The target is the co-chaperone DjlA N-terminal domain-containing protein from Alteromonadaceae.

Target sequence: MKFDLFLKSMDMGHCHDQKQREALFDLVLFLIVADGVITEQESEFMHKWLDTIEWNADLSKEEYYTTTLIKCYAAIKTDTVEDYLTHRAKLLIDEDMKQQAMQLVRDVAIADDELDAAEQQAIDLLSELLEK

Starting antibody Fv, with heavy (HC) and light (LC) chains each numbered sequentially: VH: EVQLQESGPSLVKPSQTLSLTCSVTGDWSRILLYSWIRKFPGNKLEYMGYITNFGITIYHPSLKSRISITRDTSKNQYYLQLNSVTTEDTATYYCASFPVPVWGAGTTVTVSS VL: DIVLTQSPATLSVTPGDSVSLSCRASQSVENFLHWYQQKSHESPRLLIKYASILQSGIPSRFSGSGSGTDFTLSINSVETEDFGMYFCQQIYSVLFTFGGGTKLEIK

Folding the sequences together gives this model.
Amino acid sequence: MKFDLFLKSMDMGHCHDQKQREALFDLVLFLIVADGVITEQESEFMHKWLDTIEWNADLSKEEYYTTTLIKCYAAIKTDTVEDYLTHRAKLLIDEDMKQQAMQLVRDVAIADDELDAAEQQAIDLLSELLEK
Amino acid sequence: EVQLQESGPSLVKPSQTLSLTCSVTGDWSRILLYSWIRKFPGNKLEYMGYITNFGITIYHPSLKSRISITRDTSKNQYYLQLNSVTTEDTATYYCASFPVPVWGAGTTVTVSS
Amino acid sequence: DIVLTQSPATLSVTPGDSVSLSCRASQSVENFLHWYQQKSHESPRLLIKYASILQSGIPSRFSGSGSGTDFTLSINSVETEDFGMYFCQQIYSVLFTFGGGTKLEIK
Repeated sequence: MKFDLFLKSMDMGHCHDQKQREALFDLVLFLIVADGVITEQESEFMHKWLDTIEWNADLSKEEYYTTTLIKCYAAIKTDTVEDYLTHRAKLLIDEDMKQQAMQLVRDVAIADDELDAAEQQAIDLLSELLEK
Repeated sequence: EVQLQESGPSLVKPSQTLSLTCSVTGDWSRILLYSWIRKFPGNKLEYMGYITNFGITIYHPSLKSRISITRDTSKNQYYLQLNSVTTEDTATYYCASFPVPVWGAGTTVTVSS
Repeated sequence: DIVLTQSPATLSVTPGDSVSLSCRASQSVENFLHWYQQKSHESPRLLIKYASILQSGIPSRFSGSGSGTDFTLSINSVETEDFGMYFCQQIYSVLFTFGGGTKLEIK
């Protein structure tokens, strides 16, 4: 599955900056929902992630997850994906966080599942943004 | 294509538990939120709450002490339990999905002695 | 809770009239606002999503505008099939809420 490699390669909770944790979370969720399908494996991944990450915000992890699902879908339907992804990617200022995001992009890009247009657009944009 | 259909009792006595089932047919794999919504006499809508595709629940604060939304993926069903009902819970109950905004036909539940 | 206030509560018109329905939010919901139509004995029907995007299969006489706190549903040249209830819904917060509704009725 496209996220099995990402899960094996990622330390989901080592970043101390809440805004960067939120930004990475947003990117992962966007790629999960980009084709409108959430698999059992993707659900298990999100459950493990929610259990392991440090969280210091007014919204609970669960509330943030739900809000982000809605926003990701909205970005697709309103054709604002570039603005959304650009904003979230630019919040990743620590090299460790950028490397985790690049690993996400690589793992999705080499997955044997067929990518839809929204996923391909996201991968292309994120590759460009994160290599700077 | 997704279709939703409510089933359950049409009459419930005060203080009892209202239990409703939503049966989902078609490609439910694209549903992110599994919702219950009700319409009161007088045409007011209330979003009661939802369960996400991996089990997170969000409930209206006024219902939080007595509502439960659960899901059985093996049966393609999800459920509403509303405990300790009163006549103020008389309404038409809808199941609904997000982001594909499909609504069931609705089932009217009357709470009376 | 984000409160949505719809006005007017009732709007009486003749077929062929053009109308506007208002929805005001108690705080900004950006463009995360939907409009629904509900006719008697039917389920709600999505008309407009994300403030201004016409749902597939909905006649082009329906349109939506606004952002933030002030939203408008417009119906150009009302037809007899358009009479019924209209609701706005915000999906900005995790706790979704509906407006109180506007009844569109024949004069």

All structures and effects on binding are computed by a model, not measured.

Problem: HC Arg30 rests on target Val37, HC Phe54 on target Ser43, Met46 and Tyr65, and LC Phe32 on target Ile70, Lys71 and Ala74. What does HC R30Y/F54S with LC F32E do?

Solution: Predicted affinity decreases sharply, and the starting design remains the current lead. The model cannot place the mutant reliably, so its contacts are unknown. Trading two interface rings for a small polar group and a charge probably removes hydrophobic packing, though no single change can be blamed.

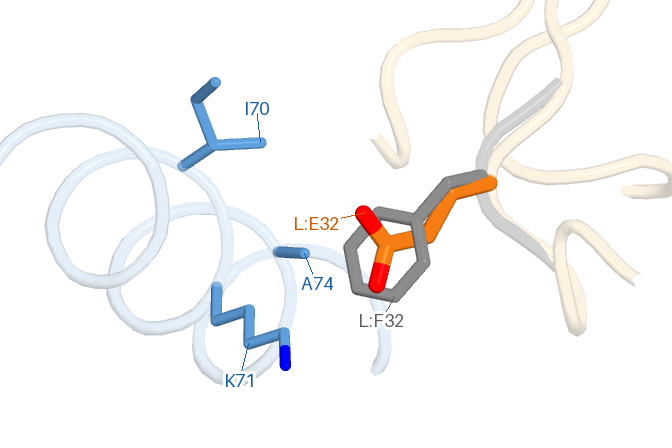
LC F32E is overlaid on the earlier pose beside target Ile70, Lys71 and Ala74, with the old side chain gray, the new one orange and target residues blue. Each close-up shows one of several predicted models, with close polar atoms joined by dashes; a bond that most other predictions lack is treated as absent in the text.

Problem: HC Ser29 grazes target Val37 and Ile38, while LC Tyr92 just reaches target Thr67. How does HC S29R with LC Y92N fare?

Solution: This mutant is more likely to bind, by the model, and becomes the current lead. HC Arg29 lies against target Val37, while LC Asn92 only brushes target Lys71. Arginine's long side chain may cover the target loop better than serine, but the two changes are not tested separately.

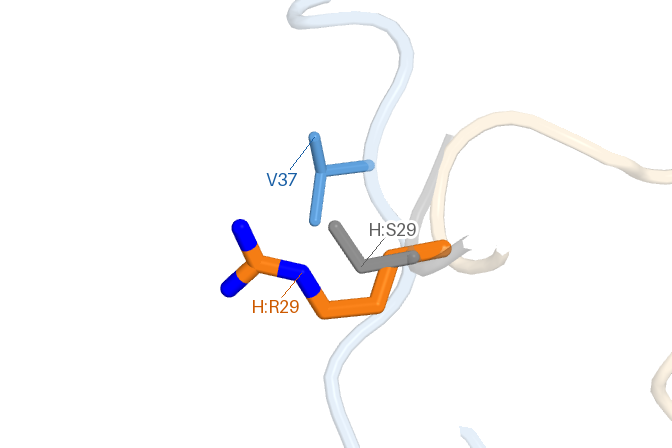
HC S29R is shown beside target Val37.

Problem: HC Phe54 now contacts target Ile38, Ser43, Met46, His47 and Tyr65, with a backbone hydrogen bond to that histidine. LC Glu30 forms a salt bridge with target Lys71, and LC Phe96 meets target Ile70. What follows from HC F54Y with LC E30I/F96Y?

Solution: Predicted affinity decreases, so the changes are dropped. The binder shifts, bringing HC Tyr54 to target Lys71 and LC Ile30 to target His47. LC Tyr96 only grazes target Thr66, and LC Tyr50 leaves target Lys77 and Thr78. Removing the salt bridge or adding hydroxyls at nonpolar contacts could have unsettled the earlier pose.

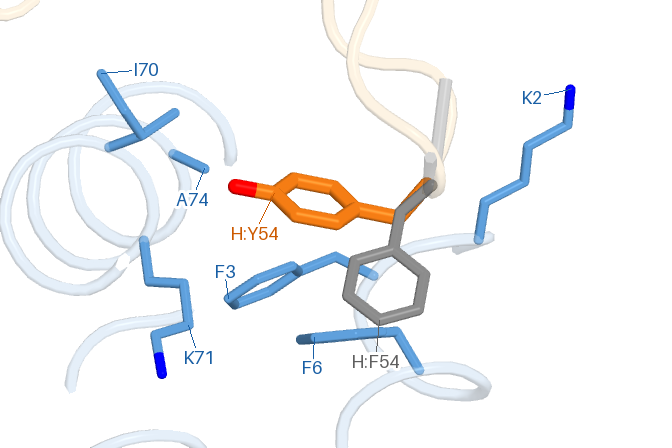
HC F54Y appears near target Ile70, Lys71 and Ala74, with the old binder overlaid on the new pose.

Problem: LC Phe32 sits against target Lys71 and Ala74, and LC Val94 against target Glu63 and Thr67. What is the effect of LC F32Y/V94I?

Solution: Predicted affinity holds about level, and the current lead stays. LC Tyr32 adds target Ile70 to the ring's contacts, whereas LC Ile94 retains only target Glu63. Both changes are conservative, and their small effects may offset each other.

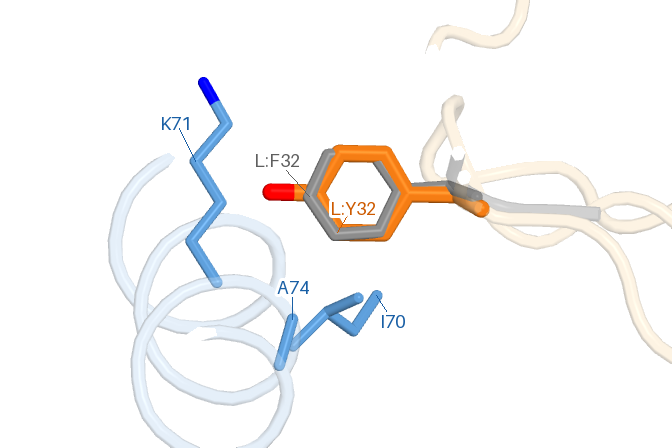
LC F32Y is drawn with target Ile70, Lys71 and Ala74.

Problem: HC Phe54 lies among target Ile38, Ser43, Met46, His47 and Tyr65. What happens when HC F54W enlarges the ring?

Solution: By the model, the mutant is less likely to bind, and it is set aside. HC Trp54 keeps target His47 and Tyr65 but exchanges the other partners for Thr66 and Leu69. Its backbone hydrogen bond disappears, and HC Ile56 loses target Tyr65. The indole seems too bulky for this site between helices.

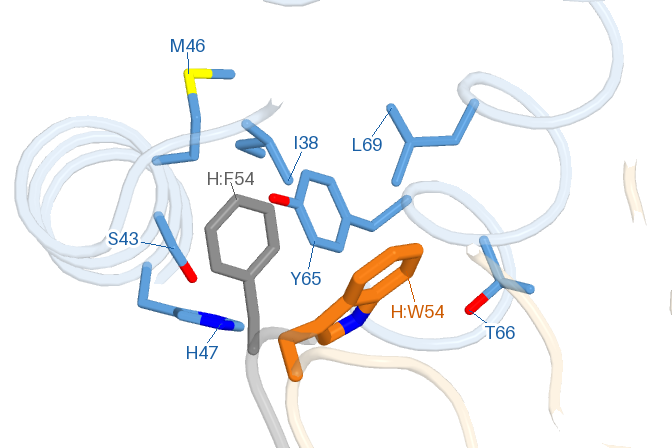
HC F54W is shown among target Ile38, Ser43, Met46, His47, Tyr65, Thr66 and Leu69.

Problem: HC F54I puts a branched aliphatic side chain in place of the same ring, which spans target Ile38, Ser43, Met46, His47 and Tyr65. How does the model respond?

Solution: Predicted affinity increases, making this the current lead. HC Ile54 contacts target Met46, His47 and Tyr65, without the backbone hydrogen bond. The contacts alone do not explain the gain, but a compact hydrophobic group may fit here more easily than a ring.

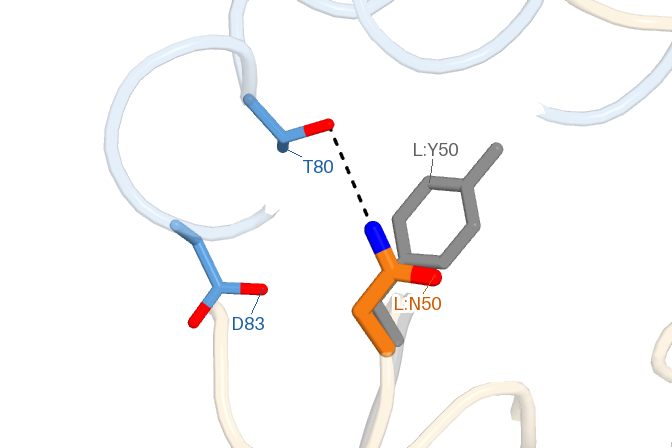
Close-up of LC Y50N from a separate mutant, described next, near target Thr80 and Asp83, with the old binder overlaid on the new pose.

Problem: Just before HC F54I, and so with HC Phe54 still present, comes HC R30P with LC Y50N. HC Arg30 touches target Val37, and LC Tyr50 covers target Ala74, Lys77 and Thr78. How does that mutant compare with its parent?

Solution: Its predicted affinity decreases, and neither change is carried forward. The binder takes a different pose, with HC Pro30 grazing target Lys77 and LC Asn50 hydrogen bonding to target Thr80. Losing the broad tyrosine face, constraining the loop with proline, or both may be responsible.

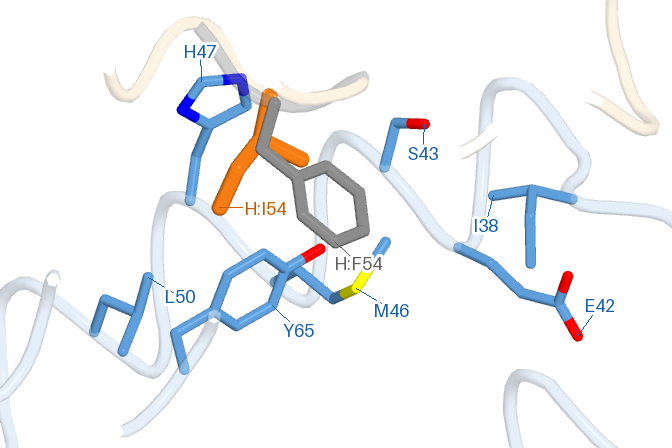
The preceding change, HC F54I, is drawn with target Ser43, Met46, His47 and Tyr65.

Problem: In the current lead, carrying HC Ile54, HC Arg30 meets target Val37 and HC Phe98 meets target Ile70. What comes of HC R30I/F98M?

Solution: The mutant is about as likely to bind, by the model, and is not kept. HC Ile30 skims target Gly36 and Val37, and HC Met98 has no stable partner. Gains elsewhere may compensate: HC Leu32 and Val100 reach target Tyr73, and HC Asn53 hydrogen bonds to target Ser43.

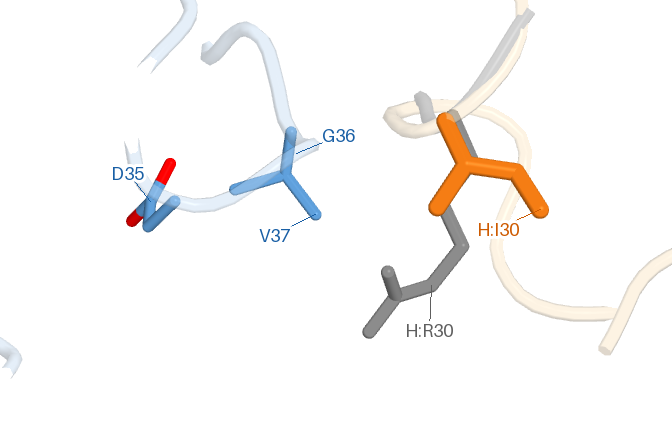
HC R30I appears beside target Asp35, Gly36 and Val37.

Problem: HC Leu32 contacts target Ile38 and Leu69, HC Tyr34 has no lasting target contact, and LC Ile91 touches target Ile70. What does HC L32A/Y34W with LC I91L do?

Solution: Predicted affinity increases, and all three changes enter the current lead. HC Ala32 sits against target Leu69 and Tyr73, HC Trp34 still lacks a steady partner, and LC Leu91 only brushes target Ile70. HC Leu33 replaces HC Phe98 on target Ile70, while HC Asn53 gains target Ile38 and a hydrogen bond to Ser43. The heavy-chain loops may settle more snugly, though no change can be credited alone.

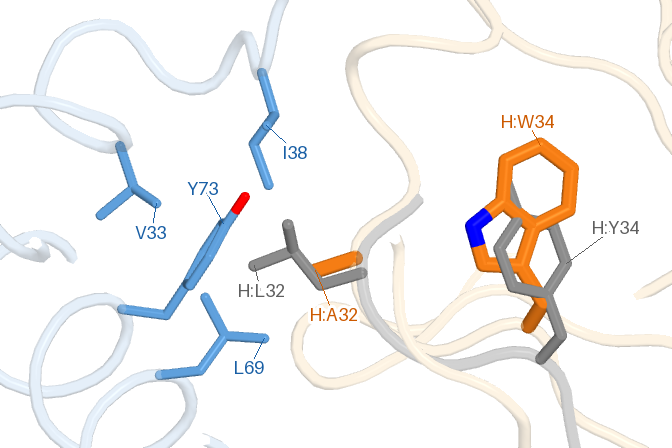
HC L32A/Y34W is shown with target Val33, Ile38, Leu69 and Tyr73.

Problem: LC Phe32 covers target Ile70, Lys71 and Ala74. How does LC F32L compare?

Solution: There is little difference in predicted affinity, so phenylalanine stays. LC Leu32 holds only target Ile70, but LC Glu30 gains a salt bridge to target Lys71, which may make up for the reduced packing.

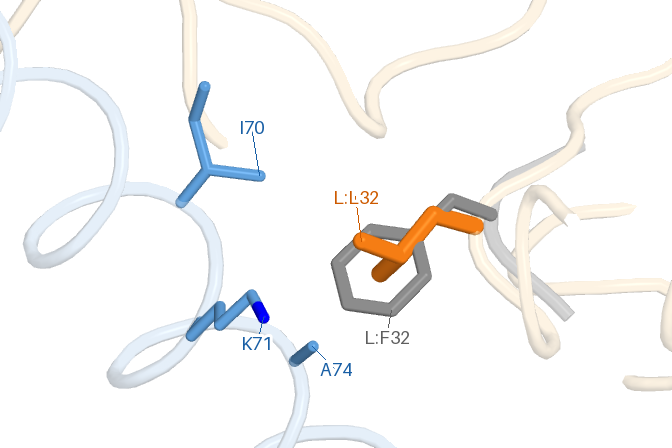
LC F32L is drawn beside target Ile70, Lys71 and Ala74.

Problem: HC Thr52 touches target Tyr65, HC Thr57 has no consistent target partner, and LC Ile53 rests on target Thr78. What results from HC T52L/T57S with LC I53V?

Solution: Predicted affinity is essentially unchanged, as is the current lead. HC Leu52 keeps target Tyr65, HC Ser57 remains unengaged, and LC Val53 skims target Lys77 and Thr78. HC Phe98 gains target Ile70 and Tyr73 as HC Leu33, Asn53 and Ile56 lose contacts, suggesting an even trade.

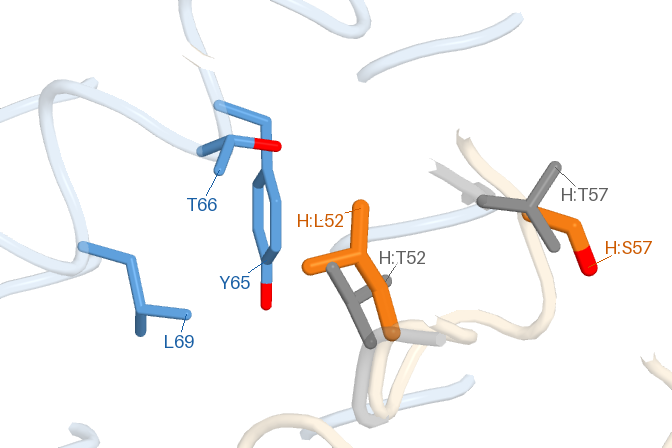
HC T52L/T57S appears with target Tyr65, Thr66 and Leu69.

Problem: LC Asn31 lightly touches target Thr78, and LC Gln55 makes no regular target contact. What about LC N31I/Q55E?

Solution: The model finds binding about equally likely, and neither change is kept. LC Ile31 still only grazes target Thr78, and LC Glu55 finds no partner. Both positions are probably too peripheral for these changes to matter.

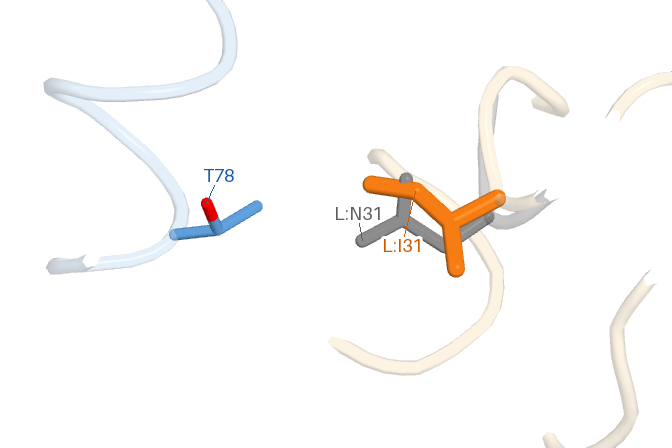
LC N31I is shown near target Thr78.

Problem: HC Trp28 lies on target Glu40, HC Thr52 on target Tyr65, and LC Phe32 on target Ile70, Lys71 and Ala74. How does HC W28S/T52L with LC F32L fare?

Solution: Predicted affinity hardly moves, and the current lead stands. HC Ser28 loses contact, HC Leu52 keeps target Tyr65, and LC Leu32 retains only target Ile70. HC Arg30 and Ala32 also lose their packing, but HC Ile31 reaches target Val33 and forms a backbone hydrogen bond with target Gly36, perhaps restoring the balance.

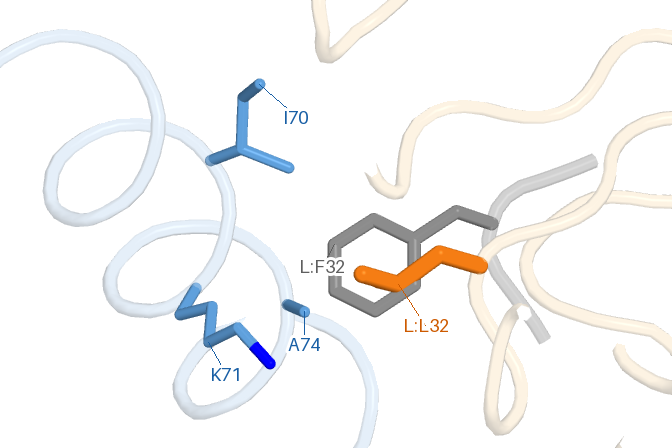
LC F32L appears with target Ile70, Lys71 and Ala74.

Problem: With HC Thr52 on target Tyr65 and LC Ile53 on target Thr78, what does HC T52L with LC I53V do?

Solution: The mutant roughly matches the current lead in predicted affinity and is not adopted. HC Leu52 spans target Tyr65 and Thr66, and LC Val53 keeps target Thr78. Target Lys77 loses HC Val100 and lies near LC Lys49, where repulsion may offset the added packing.

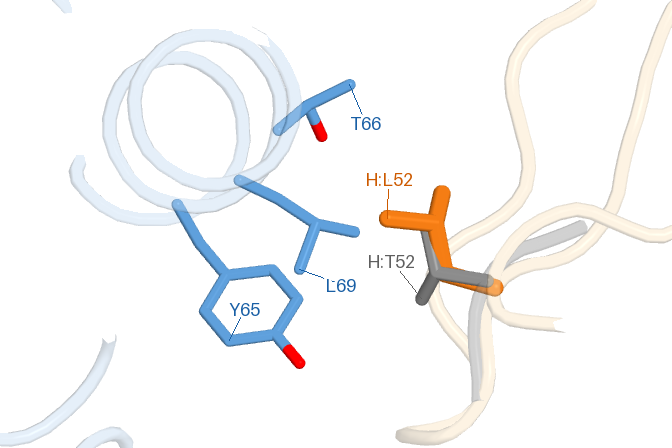
HC T52L is drawn with target Tyr65, Thr66 and Leu69.

Problem: HC Thr52 contacts target Tyr65. What does HC T52L do alone?

Solution: Predicted affinity stays much the same, and threonine is retained. HC Leu52 adds target Thr66, but HC Leu33 and Val100 lose contacts, and LC Lys49 again approaches target Lys77. Leucine appears to redistribute packing without improving it.

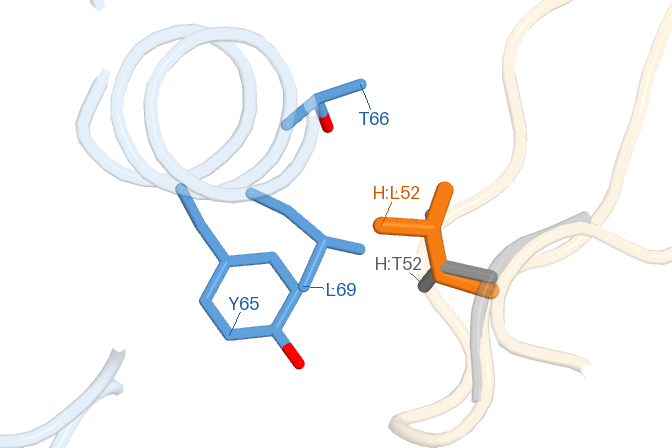
HC T52L is shown beside target Tyr65, Thr66 and Leu69.

Problem: HC Thr52 meets target Tyr65, while LC Phe32 meets target Ile70, Lys71 and Ala74. What happens when HC T52L is paired with LC F32L?

Solution: Binding is no more or less likely, by the model, so the current lead remains. HC Leu52 contacts target Tyr65 and Thr66, while LC Leu32 only brushes target Ile70 and Ala74. HC Phe98 picks up target Ile70 and Tyr73, possibly compensating.

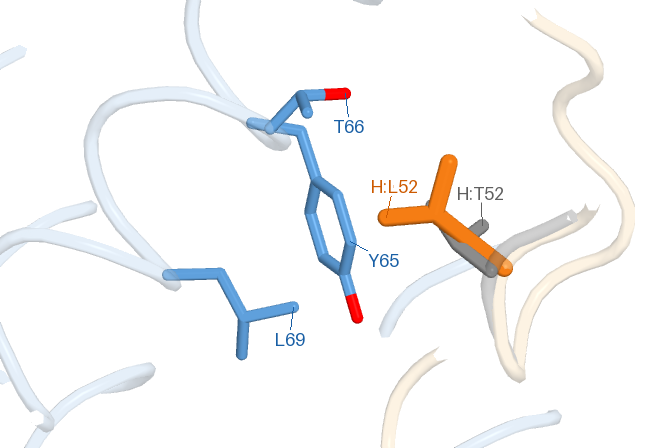
HC T52L appears near target Tyr65, Thr66 and Leu69.

The best design combines HC S29R/L32A/Y34W/F54I with LC I91L/Y92N. Its predicted affinity is far above that of the start, and its interface is modelled with confidence.

Final sequence: VH: EVQLQESGPSLVKPSQTLSLTCSVTGDWRRIALWSWIRKFPGNKLEYMGYITNIGITIYHPSLKSRISITRDTSKNQYYLQLNSVTTEDTATYYCASFPVPVWGAGTTVTVSS VL: DIVLTQSPATLSVTPGDSVSLSCRASQSVENFLHWYQQKSHESPRLLIKYASILQSGIPSRFSGSGSGTDFTLSINSVETEDFGMYFCQQLNSVLFTFGGGTKLEIK

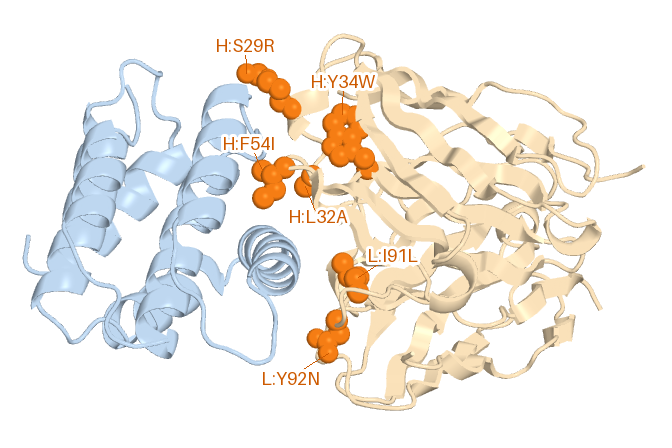
The final complex shows the target in pale blue and the binder in pale orange, with changed side chains as orange spheres.

The predictions favor a binder that covers the target's helical face from Tyr65 to Thr78 and reaches its loop at Val37 and Ile38. The clearest preference is at HC 54, beside target Tyr65, for a compact hydrophobic side chain: isoleucine over phenylalanine, and phenylalanine over tryptophan. In the favored design, HC Asn53 hydrogen bonds to target Ser43 and Tyr65, HC Arg29 lies along target Val37 with a backbone hydrogen bond to Ile38, and a small HC Ala32 fits against target Leu69 and Tyr73. Hydrophobic HC Leu33, LC Phe32 and LC Phe96 surround target Ile70, while aromatic LC Tyr50 covers target Ala74, Lys77 and Thr78.

The model tolerates tyrosine or leucine at LC 32 and leucine at HC 52, without clear benefit. It disfavors extra bulk at HC 54. Replacing interface rings with small polar or charged groups at HC 54, LC 32 or LC 50 also looks unfavorable, although that evidence comes only from combined changes.